# Nanobody changes at a helix and strand surface of a DUF4242 protein

The site on this DUF4242 domain-containing protein from Polyangiales posed a mixed chemical problem. A helical face carried both acidic and basic side chains, while the adjoining strands exposed aromatic and aliphatic ones. A binder had to cover nonpolar surface while accommodating charges of both signs.

Target sequence: MARIVVDQHFQRPLTEDDYTRTARRLDVRLDEHGAAWRRSYLSQDRFRMTCEFEARDVDAVRDAYLEADVPFDAIWGADVSAVEDYPELLEKLNEVEGELEEASAPRRTRRRSRSHQEARH

Starting nanobody (VHH): EVQLVESGGGLVQPGGSLRLSCTASGMIFRFNAMGWYRQAPGNQRELAATIGPFGFTKYADSVKGRFTISRDKNTVYLQMNSLKPEDTAVYYCHLKLYGRGGDDPDYWGQGTQVTVSS

Folding the sequences together gives this model.
Amino acid sequence: MARIVVDQHFQRPLTEDDYTRTARRLDVRLDEHGAAWRRSYLSQDRFRMTCEFEARDVDAVRDAYLEADVPFDAIWGADVSAVEDYPELLEKLNEVEGELEEASAPRRTRRRSRSHQEARH
Amino acid sequence: EVQLVESGGGLVQPGGSLRLSCTASGMIFRFNAMGWYRQAPGNQRELAATIGPFGFTKYADSVKGRFTISRDKNTVYLQMNSLKPEDTAVYYCHLKLYGRGGDDPDYWGQGTQVTVSS
Repeated sequence: MARIVVDQHFQRPLTEDDYTRTARRLDVRLDEHGAAWRRSYLSQDRFRMTCEFEARDVDAVRDAYLEADVPFDAIWGADVSAVEDYPELLEKLNEVEGELEEASAPRRTRRRSRSHQEARH
Repeated sequence: EVQLVESGGGLVQPGGSLRLSCTASGMIFRFNAMGWYRQAPGNQRELAATIGPFGFTKYADSVKGRFTISRDKNTVYLQMNSLKPEDTAVYYCHLKLYGRGGDDPDYWGQGTQVTVSS
């Protein structure tokens, strides 16, 4: 399996309705080609999106996009480097995120509420 | 089978706060919206707030600025501040799935009572 990245842009800021219609259409074709969605990054101005998939190859994802009539700027295979590959760095990241969550919580009654553990990704 | 488990309702004085939560379990598609509808006696069920993909939110005008919806994975929260007697209702967790064949099923919680009274 390979990590496949798709870059795309929009002529106007993406809306929830536009995204939902397009994503539903695309998801059917991705499943038919054995491609699994991993994550998407939508720019905060909503003009650009990058999506990550696990798939056999670039062609599986490209064919899904073409069959769904979903425009894209580029599709490419990626080698991945991530904090999860480095246990000591992952530990440091989890500590920093815990401190940021605690600092933003009300101080009056502080609980160990780490129910939103981020390491699941 | 999709199930929704709600909590957080209760009795509170005007100006008070409550936090509702709802966790969805079962088959959850990434293409969904979660939220809260409310129904006062004698009224139709009406939208309070929803949150969809990428955190797109929608609020009823009557709650804007006082209610905040948020989401962590399959759990949705409604922070209800500056509560008024007019907010008294049964609050229902709602999940809409955007089905692949255009079938958009809705799922509802059992409801939790919120009462704002002196």

Residues are numbered sequentially along each chain, not by an antibody convention. All structures and all effects on binding came from computation, not experiment. Each variant was built on and compared with the best design so far, called the reference.

In the starting model, the nanobody's CDR1 lay against target Y19, A23, D27 and W37. CDR2 reached from the helix to the strands and nearby loops, and CDR3 formed salt bridges with target R24, D27 and D31.

## A33S/P105V

The A33S/P105V variant ranked worse and was not kept. Binder A33 in CDR1 had only grazed target E16, and P105 in CDR3 had no persistent target contact. The variant could not be placed reliably on the target, so neither change could be singled out.

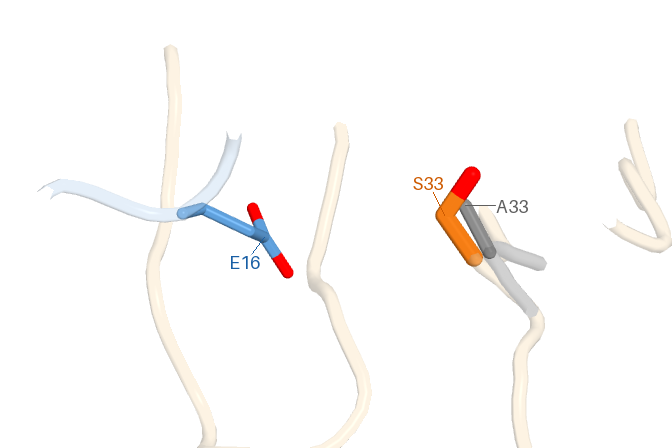
A33S near target E16, with the old side chain in gray, the new one in orange and the target in blue. These views use one predicted model apiece and draw its polar contacts as dashes; the text counts only contacts that most of the models share.

## F31M

F31M in CDR1 was expected to hurt binding and was dropped. The phenylalanine had rested against target A23 and D27, whereas the methionine variant gave no dependable pose. A flexible chain may have supported this particular reference less well than a rigid ring.

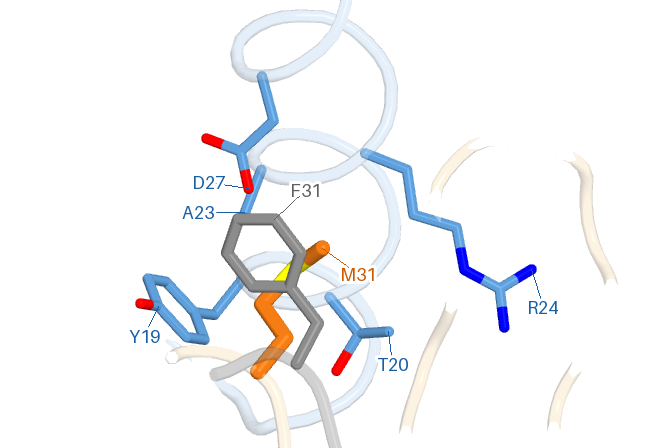
F31M with target Y19, T20, A23, R24 and D27.

## R100K

R100K in CDR3 also ranked worse and was discarded. The arginine had formed salt bridges with target D27 and D31 and lain against V28. With lysine, the binding geometry was uncertain. Lysine keeps the charge, but its compact amino group may have spanned two carboxylates less well than arginine's broad guanidinium.

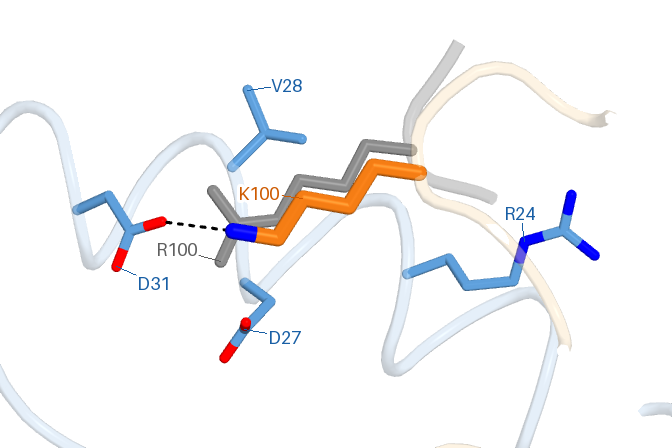
R100K with target R24, D27, V28 and D31.

## G55N

G55N in CDR2 ranked far better and became the reference. Neither glycine nor asparagine contacted the target consistently, so direct contacts did not explain the gain. Asparagine can adopt turn geometries otherwise typical of glycine, and it may have steadied the loop between binder F54 and F56.

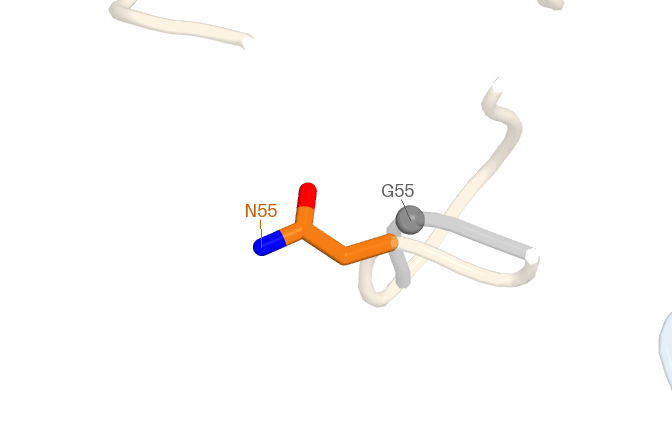
G55N, with no target residue near enough to be drawn.

## F31Y/F56Y

F31Y/F56Y left the ranking about level and was not adopted. Binder Y31 kept the ring's contacts with target Y19, A23 and D27 and added a hydrogen bond to D27. In CDR2, Y56 still covered target T15, E16, L42 and R46, but hydrogen-bonded to the L14 backbone instead of packing against that residue. Binder F54 gained a backbone hydrogen bond to target R46, while binder R100 lost its salt bridge to target D27. These effects may have cancelled.

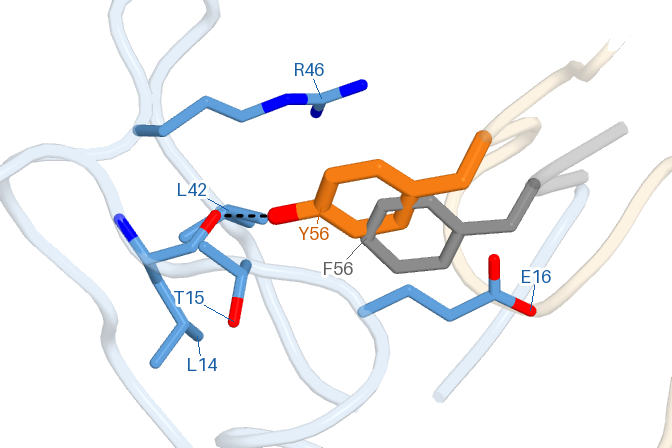
F56Y with target L14, T15, E16, L42 and R46.

## G99S

G99S in CDR3 was expected neither to help nor to hurt, and glycine was retained. Both residues hydrogen-bonded to target R24 through the backbone, an interaction that needs no side chain. Neighboring binder Y98 lost contact with R24 at no evident cost.

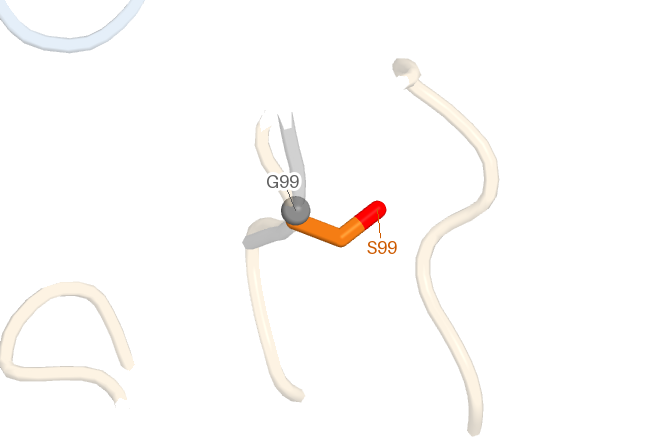
G99S, with no target residue within drawing range.

## F31M with N55 present

Repeated on the reference carrying N55, F31M ranked about the same and was not kept. Methionine touched target Y19 and A23 but, unlike phenylalanine, not D27. The pose shifted: binder R30 lost its salt bridge to target D27 and its contact with W37, and binder P53 left target E16. The contrast with the earlier result suggested that this change depended on its background.

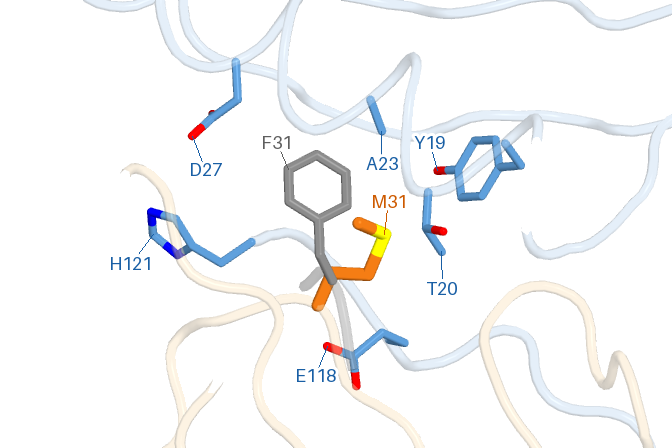
F31M with target Y19, T20, A23, D27, E118 and H121.

## F56L

F56L ranked far worse and was rejected. The CDR2 phenylalanine had covered target L14, T15, E16, L42 and R46, but leucine reached only E16 and R46. Since tyrosine had been tolerated in a paired change, this patch appeared to need the breadth of an aromatic ring, beyond simple hydrophobicity.

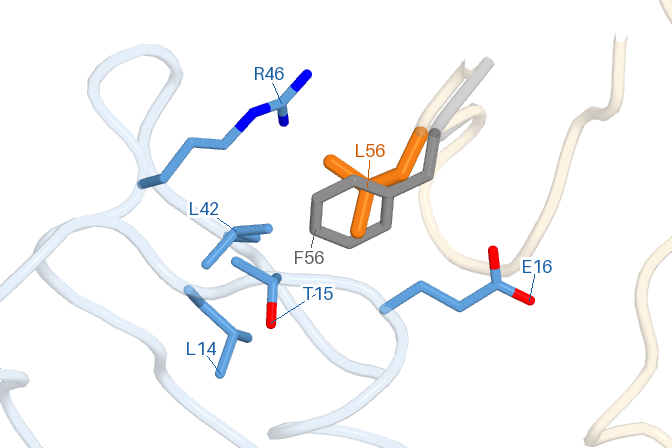
F56L with target L14, T15, E16, L42 and R46.

## G99Y

With G99Y, the ranking was essentially unchanged, and the reference stood. The backbone hydrogen bond to target R24 persisted and the ring added no contact. As with serine, the position seemed to contribute through its main chain alone.

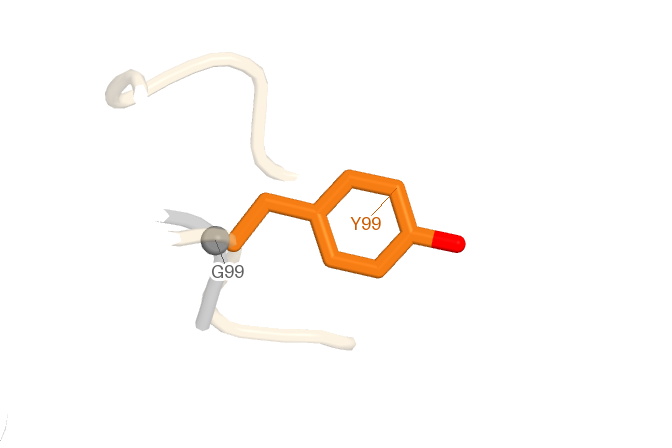
G99Y, with no target residue close enough to appear.

## A33S/M34R

The CDR1 pair A33S/M34R was expected to help and was carried forward. Serine, like alanine, only brushed target E16, and neither residue at binder position 34 made a lasting target contact. Binder R30 gained a hydrogen bond to target Y19, which suggested an indirect adjustment of the loop. The benefit could not be assigned to either change alone.

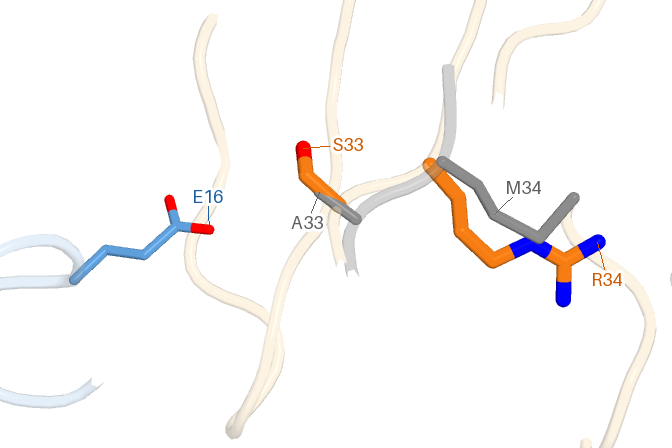
A33S and M34R with target E16.

## F31L

F31L ranked better and gave the next reference. Phenylalanine had by now contacted target Y19, A23, R24 and D27, and leucine kept all but D27. A compact, branched side chain may have fitted the nonpolar part of the helix more neatly. Leaving D27 was probably not the whole explanation, because methionine had done so without benefit.

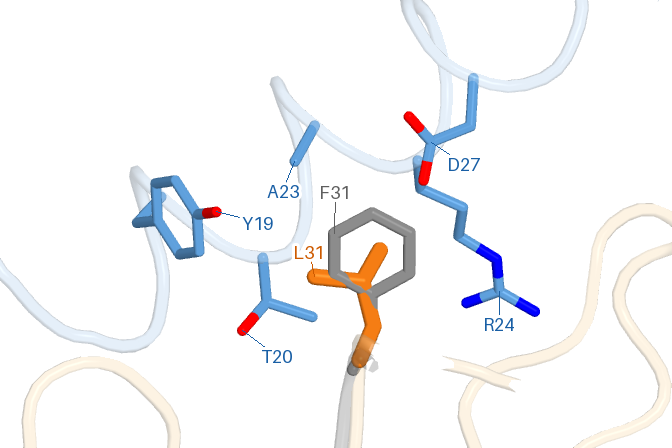
F31L with target Y19, T20, A23, R24 and D27.

## P53F

P53F in CDR2 was expected to hurt, so proline stayed. Proline had sat against target E16 and Y19. Phenylalanine kept Y19 but exchanged E16 for W37, and the pose moved. In this loop setting, the larger ring apparently could not take proline's place without displacing the binder.

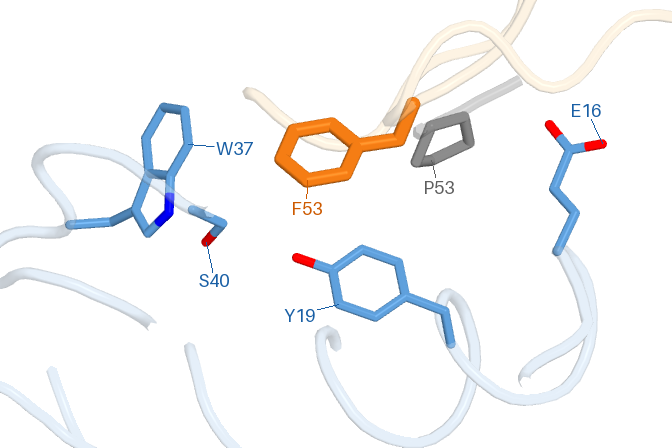
P53F with target E16, Y19, W37 and S40.

## F54Y

The F54Y variant ranked worse and was set aside. Tyrosine preserved this CDR2 ring's contacts with target Y19, S40, L42 and M49, adding a hydrogen bond to Y19 and a backbone hydrogen bond to R46. Binder P53, however, lost contact with target E16. The cost of burying a hydroxyl in a largely nonpolar pocket may have outweighed the new bonds.

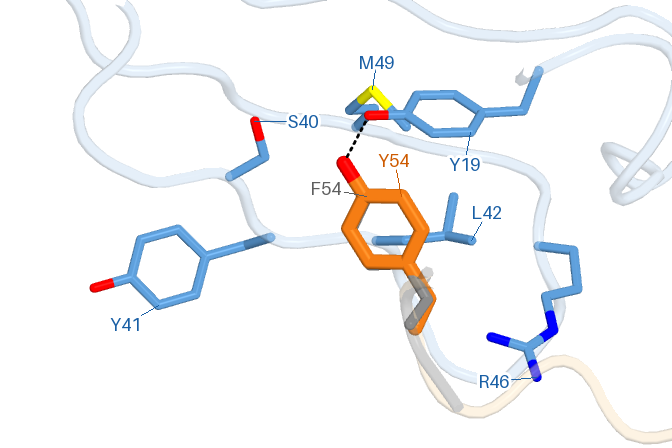
F54Y with target Y19, S40, Y41, L42, R46 and M49.

## L31M/P53F

L31M/P53F ranked far worse and was not retained. Binder M31 touched target T20 and A23, giving up leucine's contacts with Y19 and R24. Binder F53 again met target Y19 and W37 but not E16. The drop was larger than for P53F alone, suggesting that methionine added a penalty in this combination.

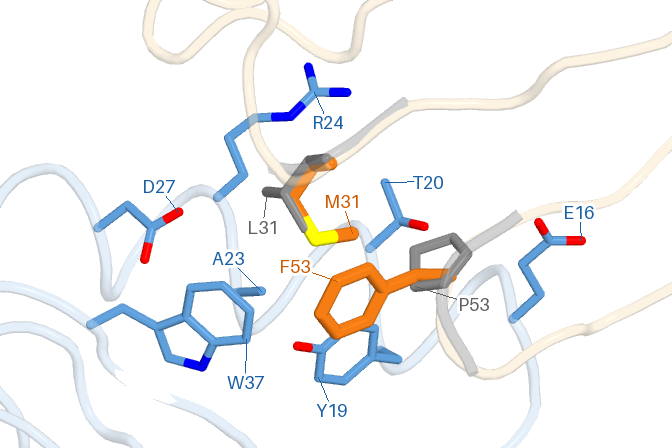
L31M and P53F with target E16, Y19, T20, A23, R24, D27 and W37.

## R30Q/F54L

Together, R30Q/F54L were expected to hurt, and the reference was unchanged. In CDR1, glutamine kept arginine's hydrogen bond to target Y19 and its contact with W37, but lacked the charge for the D27 salt bridge. Binder L54 retained only target Y19, losing S40, L42 and M49, and the pose shifted. Either loss could have been responsible.

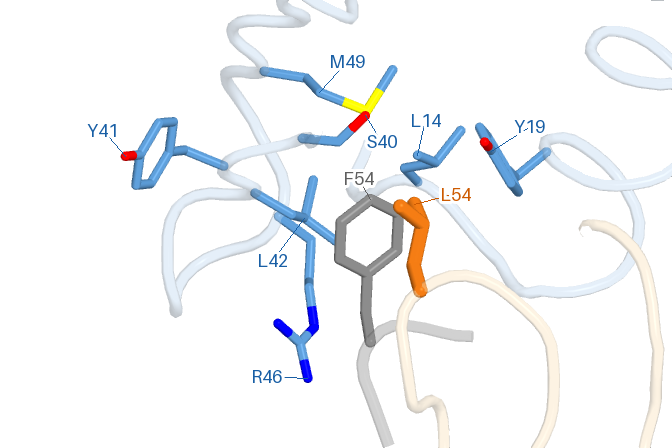
F54L with target L14, Y19, S40, Y41, L42, R46 and M49.

## G52S/P53F

The CDR2 pair G52S/P53F ranked about level with the reference and was not adopted. Binder G52 had scarcely reached target E16, whereas serine hydrogen-bonded to it. Binder F53 now kept proline's contacts with target E16 and Y19 and added T20. Serine seemed to offset the penalty of P53F alone, perhaps by holding the loop against E16.

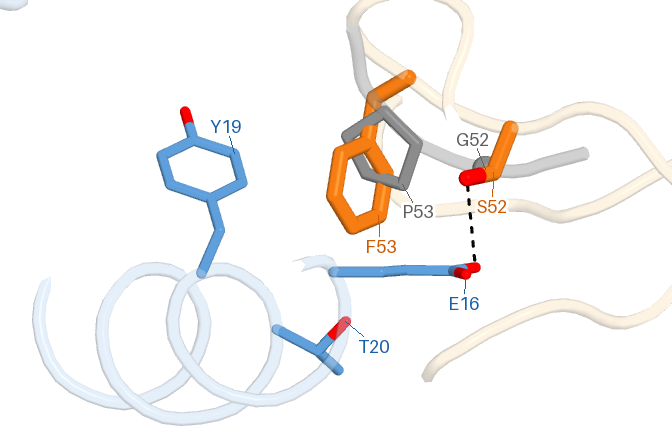
G52S and P53F with target E16, Y19 and T20.

## Final design and preferences of the site

The best design carried F31L/A33S/M34R/G55N. It ranked far better than the start, and its interface was predicted with confidence.

Final sequence: EVQLVESGGGLVQPGGSLRLSCTASGMIFRLNSRGWYRQAPGNQRELAATIGPFNFTKYADSVKGRFTISRDKNTVYLQMNSLKPEDTAVYYCHLKLYGRGGDDPDYWGQGTQVTVSS

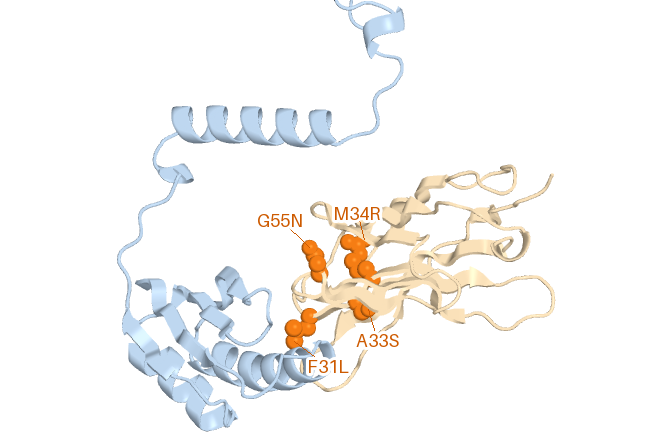
The final complex, with the target in pale blue, the binder in pale orange and the changed side chains as orange spheres.

On the nonpolar side, the predictions favored phenylalanine at binder position 54, among target Y19, S40, L42 and M49, and an aromatic ring at 56, across target T15, E16, L42 and R46. Along the helix they favored leucine at binder 31, against target Y19, A23 and R24, and proline at binder 53, against target E16 and Y19. Asparagine at binder 55 and the S33/R34 pair were preferred despite little or no direct contact.

On the charged side, the models favored arginine at binder 100, bridging target D27 and D31. Binder R30 also paired with target D27, and binder D104 with target R24, although R30 was never changed alone and D104 was not tested. Binder position 99 supplied a backbone hydrogen bond and accepted small or large side chains.

The predictions argued against leucine at binder position 56, tyrosine at 54, lysine at 100, methionine at 31, and phenylalanine at 53 without serine at 52. Overall, they favored well-fitted nonpolar side chains beside paired charges, and extra hydrogen bonds alone did not ensure a better rank.